Mutating a minibinder against a Paenibacillus DUF1842 protein

The target was a DUF1842 domain-containing protein from Paenibacillus.

Target sequence: MPFTTGLITNTRAFGTAASTVAVNTRNITSTPITVLMEVYVVPPATNTLTLIYVTGFTLAGHSSDTREFSVAGDIAWEVQLDQSGILSEVAFSVFGLDEFGNLVHGQNIKVEDWMPITAFSSPL

Starting binder: SIELYETILKDKDGKDQRFQVILYKGRAFIPVHPADSNKFTPDEHWHKIIPADSADDVDFDEFINEALDFINQ

Predicted complex (target, then binder):
Amino acid sequence: MPFTTGLITNTRAFGTAASTVAVNTRNITSTPITVLMEVYVVPPATNTLTLIYVTGFTLAGHSSDTREFSVAGDIAWEVQLDQSGILSEVAFSVFGLDEFGNLVHGQNIKVEDWMPITAFSSPL
Amino acid sequence: SIELYETILKDKDGKDQRFQVILYKGRAFIPVHPADSNKFTPDEHWHKIIPADSADDVDFDEFINEALDFINQ
Repeated sequence: MPFTTGLITNTRAFGTAASTVAVNTRNITSTPITVLMEVYVVPPATNTLTLIYVTGFTLAGHSSDTREFSVAGDIAWEVQLDQSGILSEVAFSVFGLDEFGNLVHGQNIKVEDWMPITAFSSPL
Repeated sequence: SIELYETILKDKDGKDQRFQVILYKGRAFIPVHPADSNKFTPDEHWHKIIPADSADDVDFDEFINEALDFINQ
């Protein structure tokens, strides 16, 4: 069952708030899991949710991964994630980083705030 | 289940870049961008998603050629 951050606003008074989003995943079990991650943006030119990055990777037992994705210039972003493990055994979070590497206030989505969805939003 | 089918190609700087086909719930995700790099801002045409029940439904020669085209640009 995939999970989403929901659509996260990325506008501010000058430019965009986040330049990158950092997605954290942690395997709390002793067995390997596989993660599938999809990063979406809304470009100002199209105003349309657009899949820009698809990645899969294996997390060893008791290991973690942090990946960063460019969202600079986009008016919103969304991360969707599924994994091969049991839901209670994988922790994930995301936060936005500005062009200086500082956390963007209000763009920190902890594991309990992600919403389950029936399928990834990527079209067939 | 999530199944990964991977190849490693060298980029222009001589670094290894991982490319993949991902089988997930009756679909194959075939991104033509490197799987571990966040330095790209690909548009919506840099991946395709097809119906696939197994690896036999995927044209891996086409996948490798598209990944080579990406890495050599």

All structures here were predicted, and every verdict on binding was computed from them rather than measured.

Step 1, Y24F/P34M/N38Y, was expected to hurt badly, and the binder could no longer be placed reliably. Binder Y24 had rested against target L36 and F120 and hydrogen bonded to D82, which a phenylalanine side chain cannot do. Binder N38 had bonded to the backbone of target E68, while P34 only grazed target Y53. Losing either bond may have mattered.

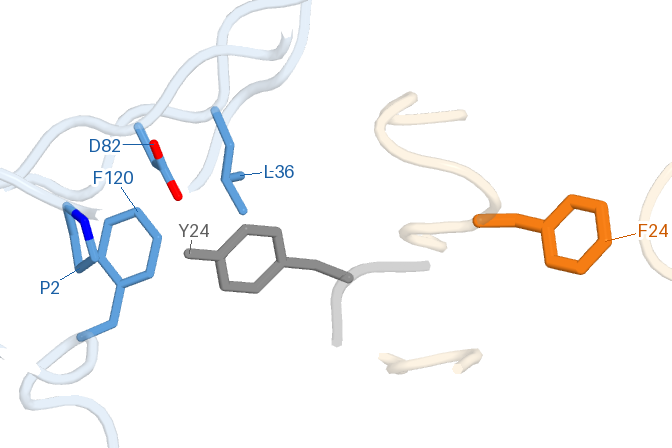
Y24F on the earlier pose, with the old side chain gray, the new one orange, and target P2, L36, D82 and F120 blue. Throughout, dashed lines are the polar contacts of just the one model drawn; the description keeps to bonds found in a majority of the models.

In step 2, D36A/N38T/P42E was expected to hurt. These loop mutations removed binder D36's salt bridge to target R67, N38's bond to target E68 and P42's packing against target I52. Binder A35 also lost its backbone bond to target T55, suggesting a generally looser loop.

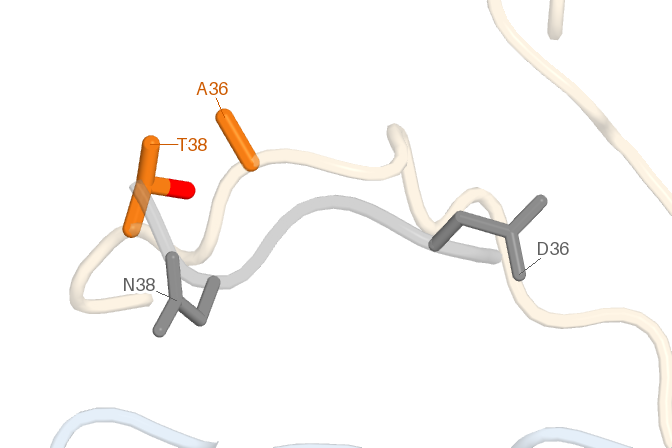
N38T and D36A, with the old binder laid onto the new pose and no target residue in range.

Step 3 tried T41N, which was also expected to hurt. Neither side chain at this binder loop position touched the target consistently, so the contacts offered no explanation.

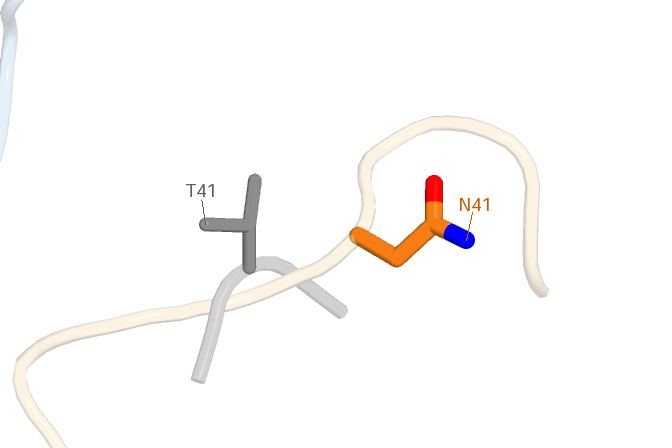
T41N, with the old binder laid onto the new pose and no target residue in range.

R18Q/K25V/N38A, step 4, was expected to hurt severely. No trustworthy pose emerged. Removing binder R18's positive charge near target R67 might seem useful, but that arginine had also bonded to the backbone of target G56. Alanine could not replace binder N38's side-chain bond either, while K25 had made little contact.

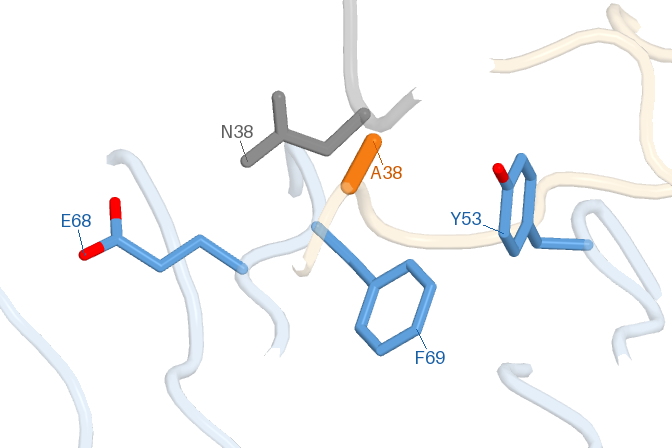
N38A on the earlier pose, beside target Y53, E68 and F69.

Step 5, L4V/K25H/R27K, was expected to hurt. Binder L4, on the first strand, had reached target T34, G56 and F57, but the shorter valine kept only G56. Binder K27 bonded to the target backbone at P123 instead of S122, and H25 found no lasting partner. The pose moved and bonds to target T55 and G56 were lost, which may have added to the cost.

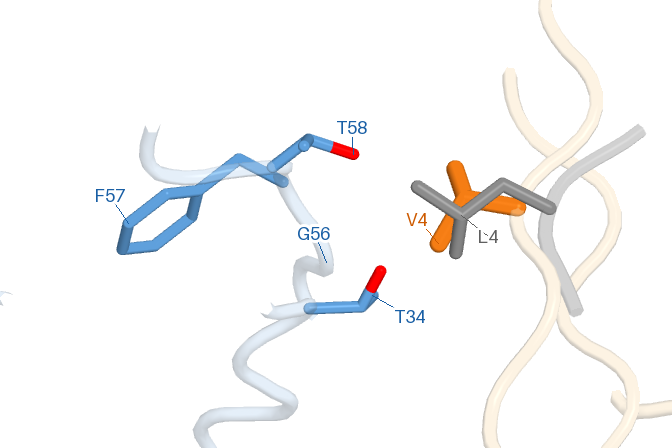
L4V beside target T34, G56, F57 and T58.

Step 6 introduced I50F, which was expected to help greatly, and this became the best design so far. Both side chains, on the binder's fourth strand, merely brushed target L124, so the benefit was probably indirect. The pose shifted, giving new hydrogen bonds from binder R27 to target S122, H33 to target T55, and N38 to the backbone of target T66. Binder L4 and R18 lost their contacts with target G56, but R18 also escaped the like charge of target R67.

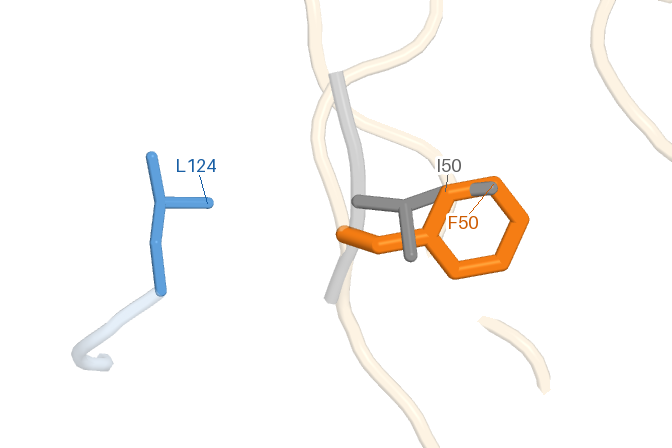
I50F beside target L124.

With I50F carried forward, step 7 added V32I/H47F/P51E and was expected to make little difference. Binder F47 lay against target L51, I52 and V54 as histidine had, and E51 kept proline's contact with target L124. Binder position 32 stayed out of the interface.

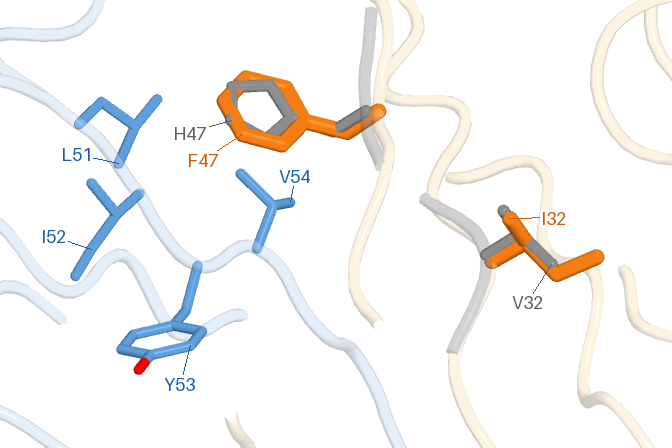
H47F and V32I with target L51, I52, Y53 and V54.

P42R, in step 8, was expected neither to help nor to hurt and was not kept. The binder's arginine retained proline's packing against target Y53, added a backbone hydrogen bond to it, and formed a salt bridge with target D74. The cost of ordering and desolvating a long charged side chain may have offset those gains.

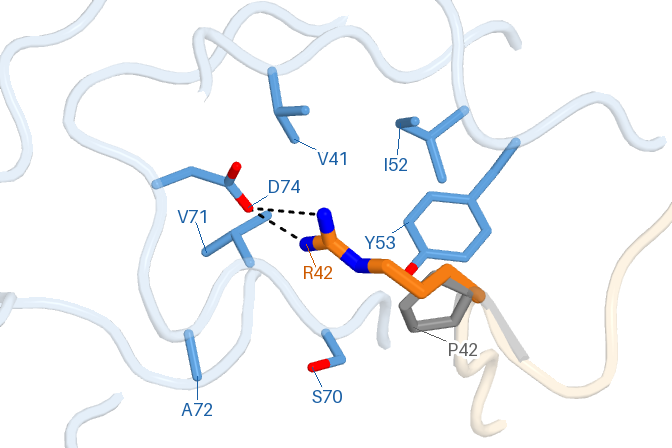
P42R among target residues including I52, Y53, S70 and D74.

Step 9, N38E/F40L/T41I, was expected to hurt a great deal and left the pose uncertain. In the best design so far, binder F40 nestled among target Y53, T55, R67 and F69, with its backbone paired to target E68 and S70. Leucine may have filled that site poorly, and binder E38 would have put negative charge near target E68. Binder T41 had hardly engaged the target.

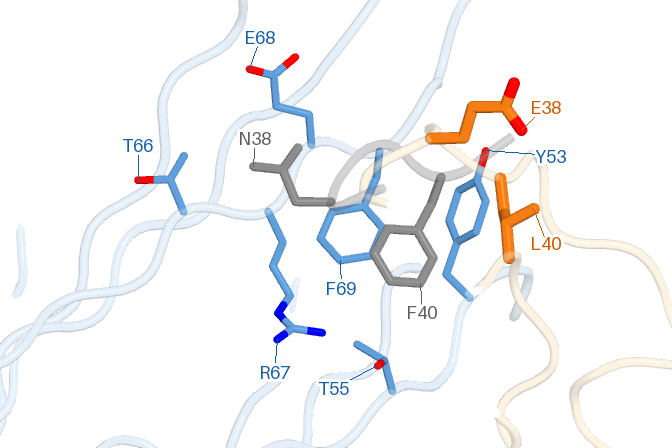
F40L and N38E on the earlier pose, with target Y53, T55 and T66 through F69.

In step 10, L4F was expected to hurt. The binder's new ring kept leucine's contacts with target T34 and F57 and added G56, so the contacts did not explain the decline.

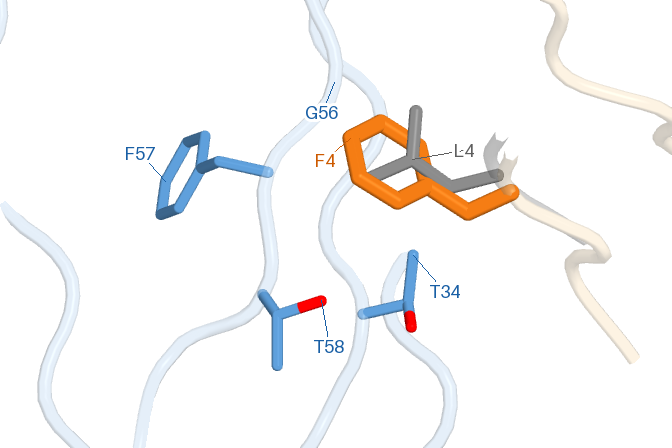
L4F beside target T34, G56, F57 and T58.

Step 11 combined I2Y/K25L/P42F and was expected to hurt badly, with no dependable pose. Binder I2 had fitted against target T34, L36 and Q83, P42 had leaned on target Y53, and K25 had skimmed target M1 and D82. The bulky rings may have been hard to accommodate.

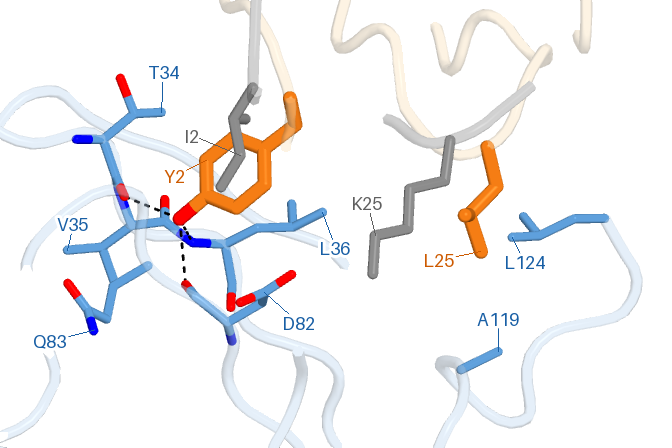
I2Y and K25L with target residues including T34, L36, D82 and Q83.

I2Y alone, step 12, was expected to hurt. The tyrosine kept target T34 and L36 and bonded to the backbone of V35, but gave up Q83, while binder L4 lost target T34. This disturbed packing apparently outweighed both the new bond and a salt bridge gained between binder K39 and target E68.

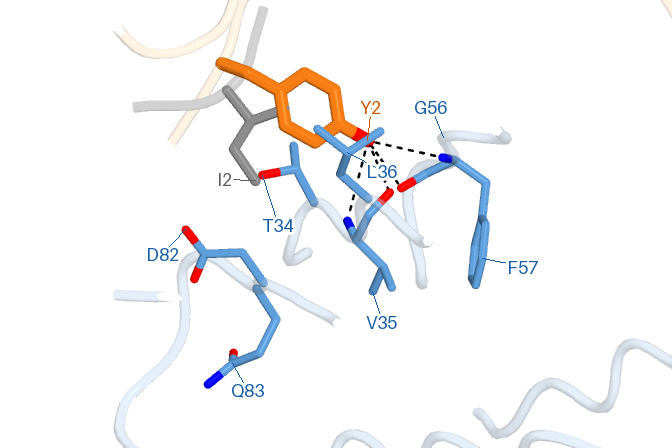
I2Y with target residues including T34, V35, L36 and Q83.

Step 13, I2Y/N38R/H47L, was expected to hurt severely, and the complex could not be modelled with confidence. Besides the already unfavorable tyrosine, it replaced binder N38, which had bonded to the target backbone at T66 and E68, and binder H47, which had covered target L51, I52 and V54. Their separate costs were unclear.

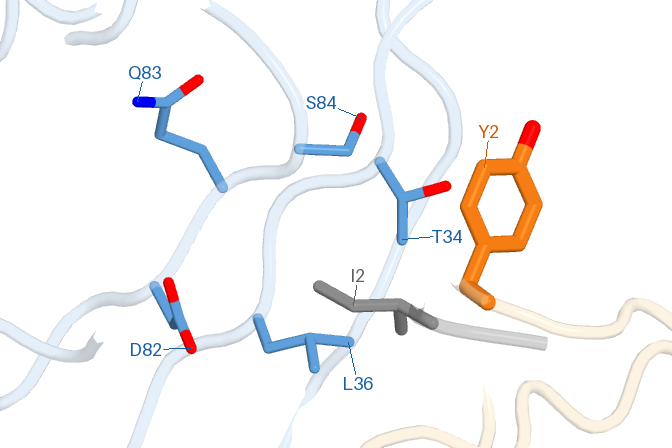
I2Y beside target T34, L36, D82, Q83 and S84.

Little change was expected from P51Y in step 14. Tyrosine on the binder's fourth strand met target L124 as proline and glutamate had, suggesting an undemanding contact.

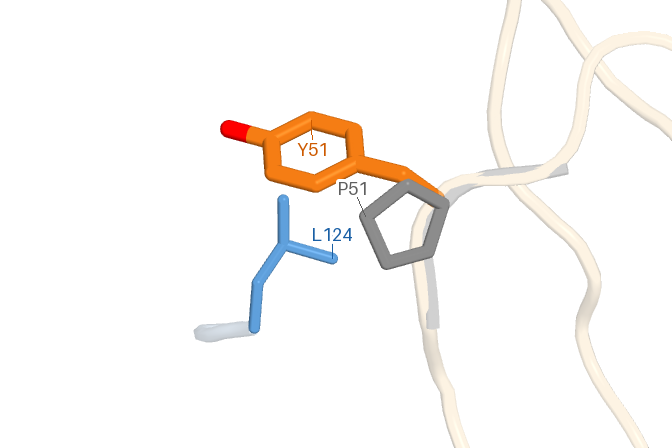
P51Y beside target L124.

Step 15, T41W, was expected to be neutral. Binder T41 had only grazed target Y53 and S70. Tryptophan settled against S70, but a small polar serine probably offered the ring little to bury.

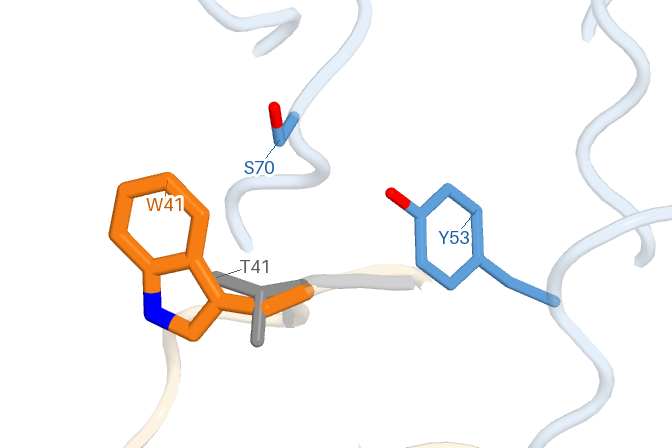
T41W beside target Y53 and S70.

Step 16, F29R/P31S/P42R, was expected to help and became the best design so far. On the binder's third strand, R29 preserved phenylalanine's packing against target L36 and V54 while adding a salt bridge to E38 and a hydrogen bond to S122. Arginine can do both because its charge sits at the end of a hydrocarbon stem. Binder S31 replaced proline's packing against target V54 with a bond to its backbone, and R42 again engaged target Y53 and D74. Elsewhere, binder K39 gained a salt bridge to target E68, and R27 lost its bond to the target S122 side chain. Since P42R alone had been neutral, the gain probably involved F29R, P31S or the combination.

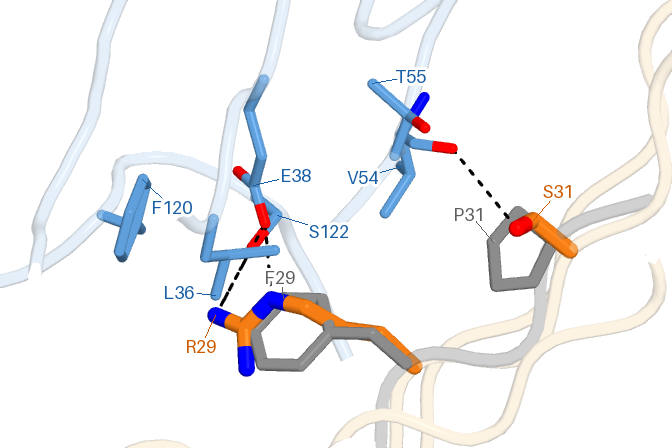
F29R and P31S with target residues including L36, E38, V54 and S122.

Built on that design, step 17 tried I22Y/R29K/N38W and was expected to hurt badly. Binder Y22 extended isoleucine's contacts with target L36 and T55, bonding to the backbone of G56 and F57. However, binder I2, L4 and Q20 lost packing on target L36, T34 and G56 respectively, as though crowded out. Binder K29 kept the salt bridge but lost target V54 and S122, and W38 lost the bond to target T66.

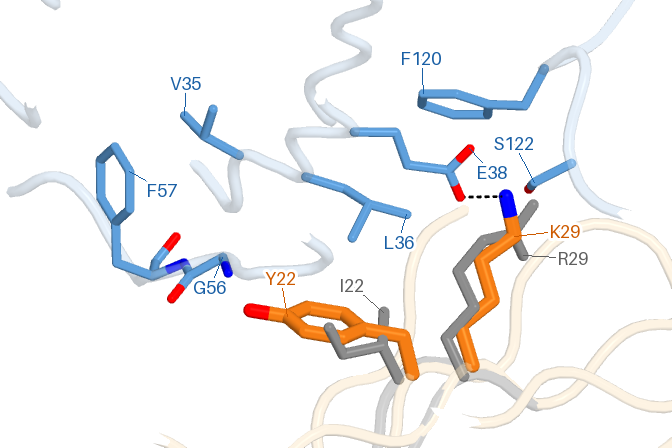
R29K and I22Y with target residues including L36, E38, G56 and F57.

Y24K, step 18, was expected to leave binding about the same. On the binder's second strand, lysine traded tyrosine's packing and hydrogen bond for a salt bridge with target D82. Binder I2 and I49 gained packing, while R29 lost its bond to target S122. Keeping a polar partner for target D82 may have been enough.

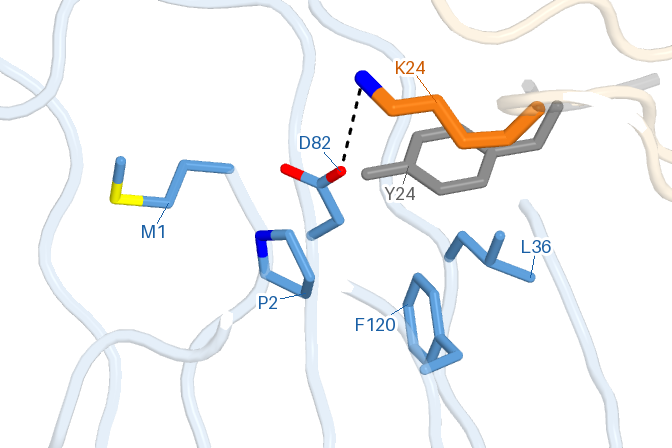
Y24K beside target M1, P2, L36, D82 and F120.

In step 19, H47Y was expected to have no real effect. The tyrosine kept the packing against target L51, I52 and V54 and bonded to the L51 backbone. Binder Q20 gained a bond to target T55 but lost packing on G56, and binder H33 let go of T55, so the changes may have cancelled.

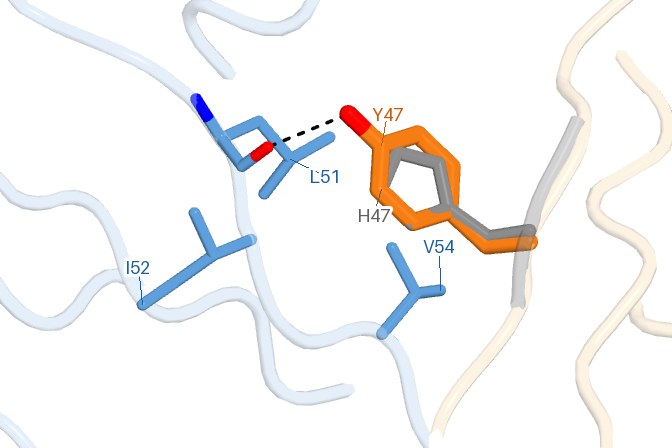
H47Y beside target L51, I52 and V54.

The best design overall came from step 16 and carried F29R/P31S/P42R/I50F. It had a confidently modelled interface and was predicted to bind far better than the start.

Final binder: SIELYETILKDKDGKDQRFQVILYKGRARISVHPADSNKFTRDEHWHKIFPADSADDVDFDEFINEALDFINQ

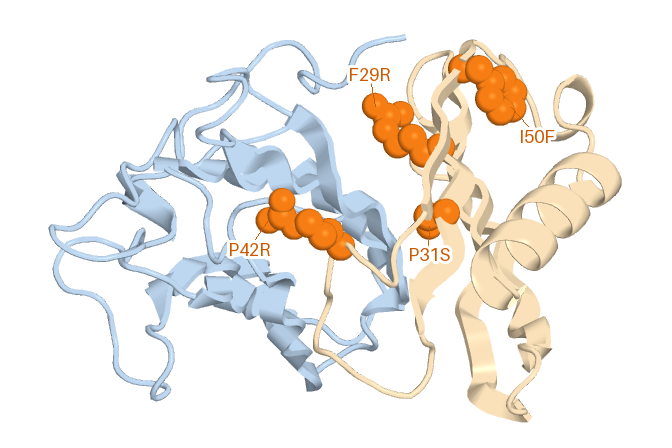
The final complex, with the target pale blue, the binder pale orange and the mutated side chains as orange spheres.

Against this target, the predictions favored medium aliphatic side chains at binder positions 2, 4 and 22, covering target T34, L36, T55 and F57. Aromatic replacements were expected to hurt at 2 and 4, and were suspect at 22. The favored binder loop kept N38 for bonding to the target backbone and F40 for the site around target Y53 and F69. Every variant lacking N38 was expected to hurt, although neither it nor F40 was changed alone. Phenylalanine at binder position 50 gave the largest predicted gain, apparently by adjusting the pose.

The predictions also favored, as a set, binder R29 pairing with target E38 while packing on L36 and V54, a small hydrogen-bonding S31, and R42 near target D74. Binder Q20, R27, H33 and H45 supplied further hydrogen bonds. Binder position 24 accepted tyrosine or lysine opposite target D82, position 47 accepted different rings, and 51 was permissive. The main thing to avoid was extra bulk that displaced neighboring contacts, since a new hydrogen bond or salt bridge did not by itself ensure better predicted binding.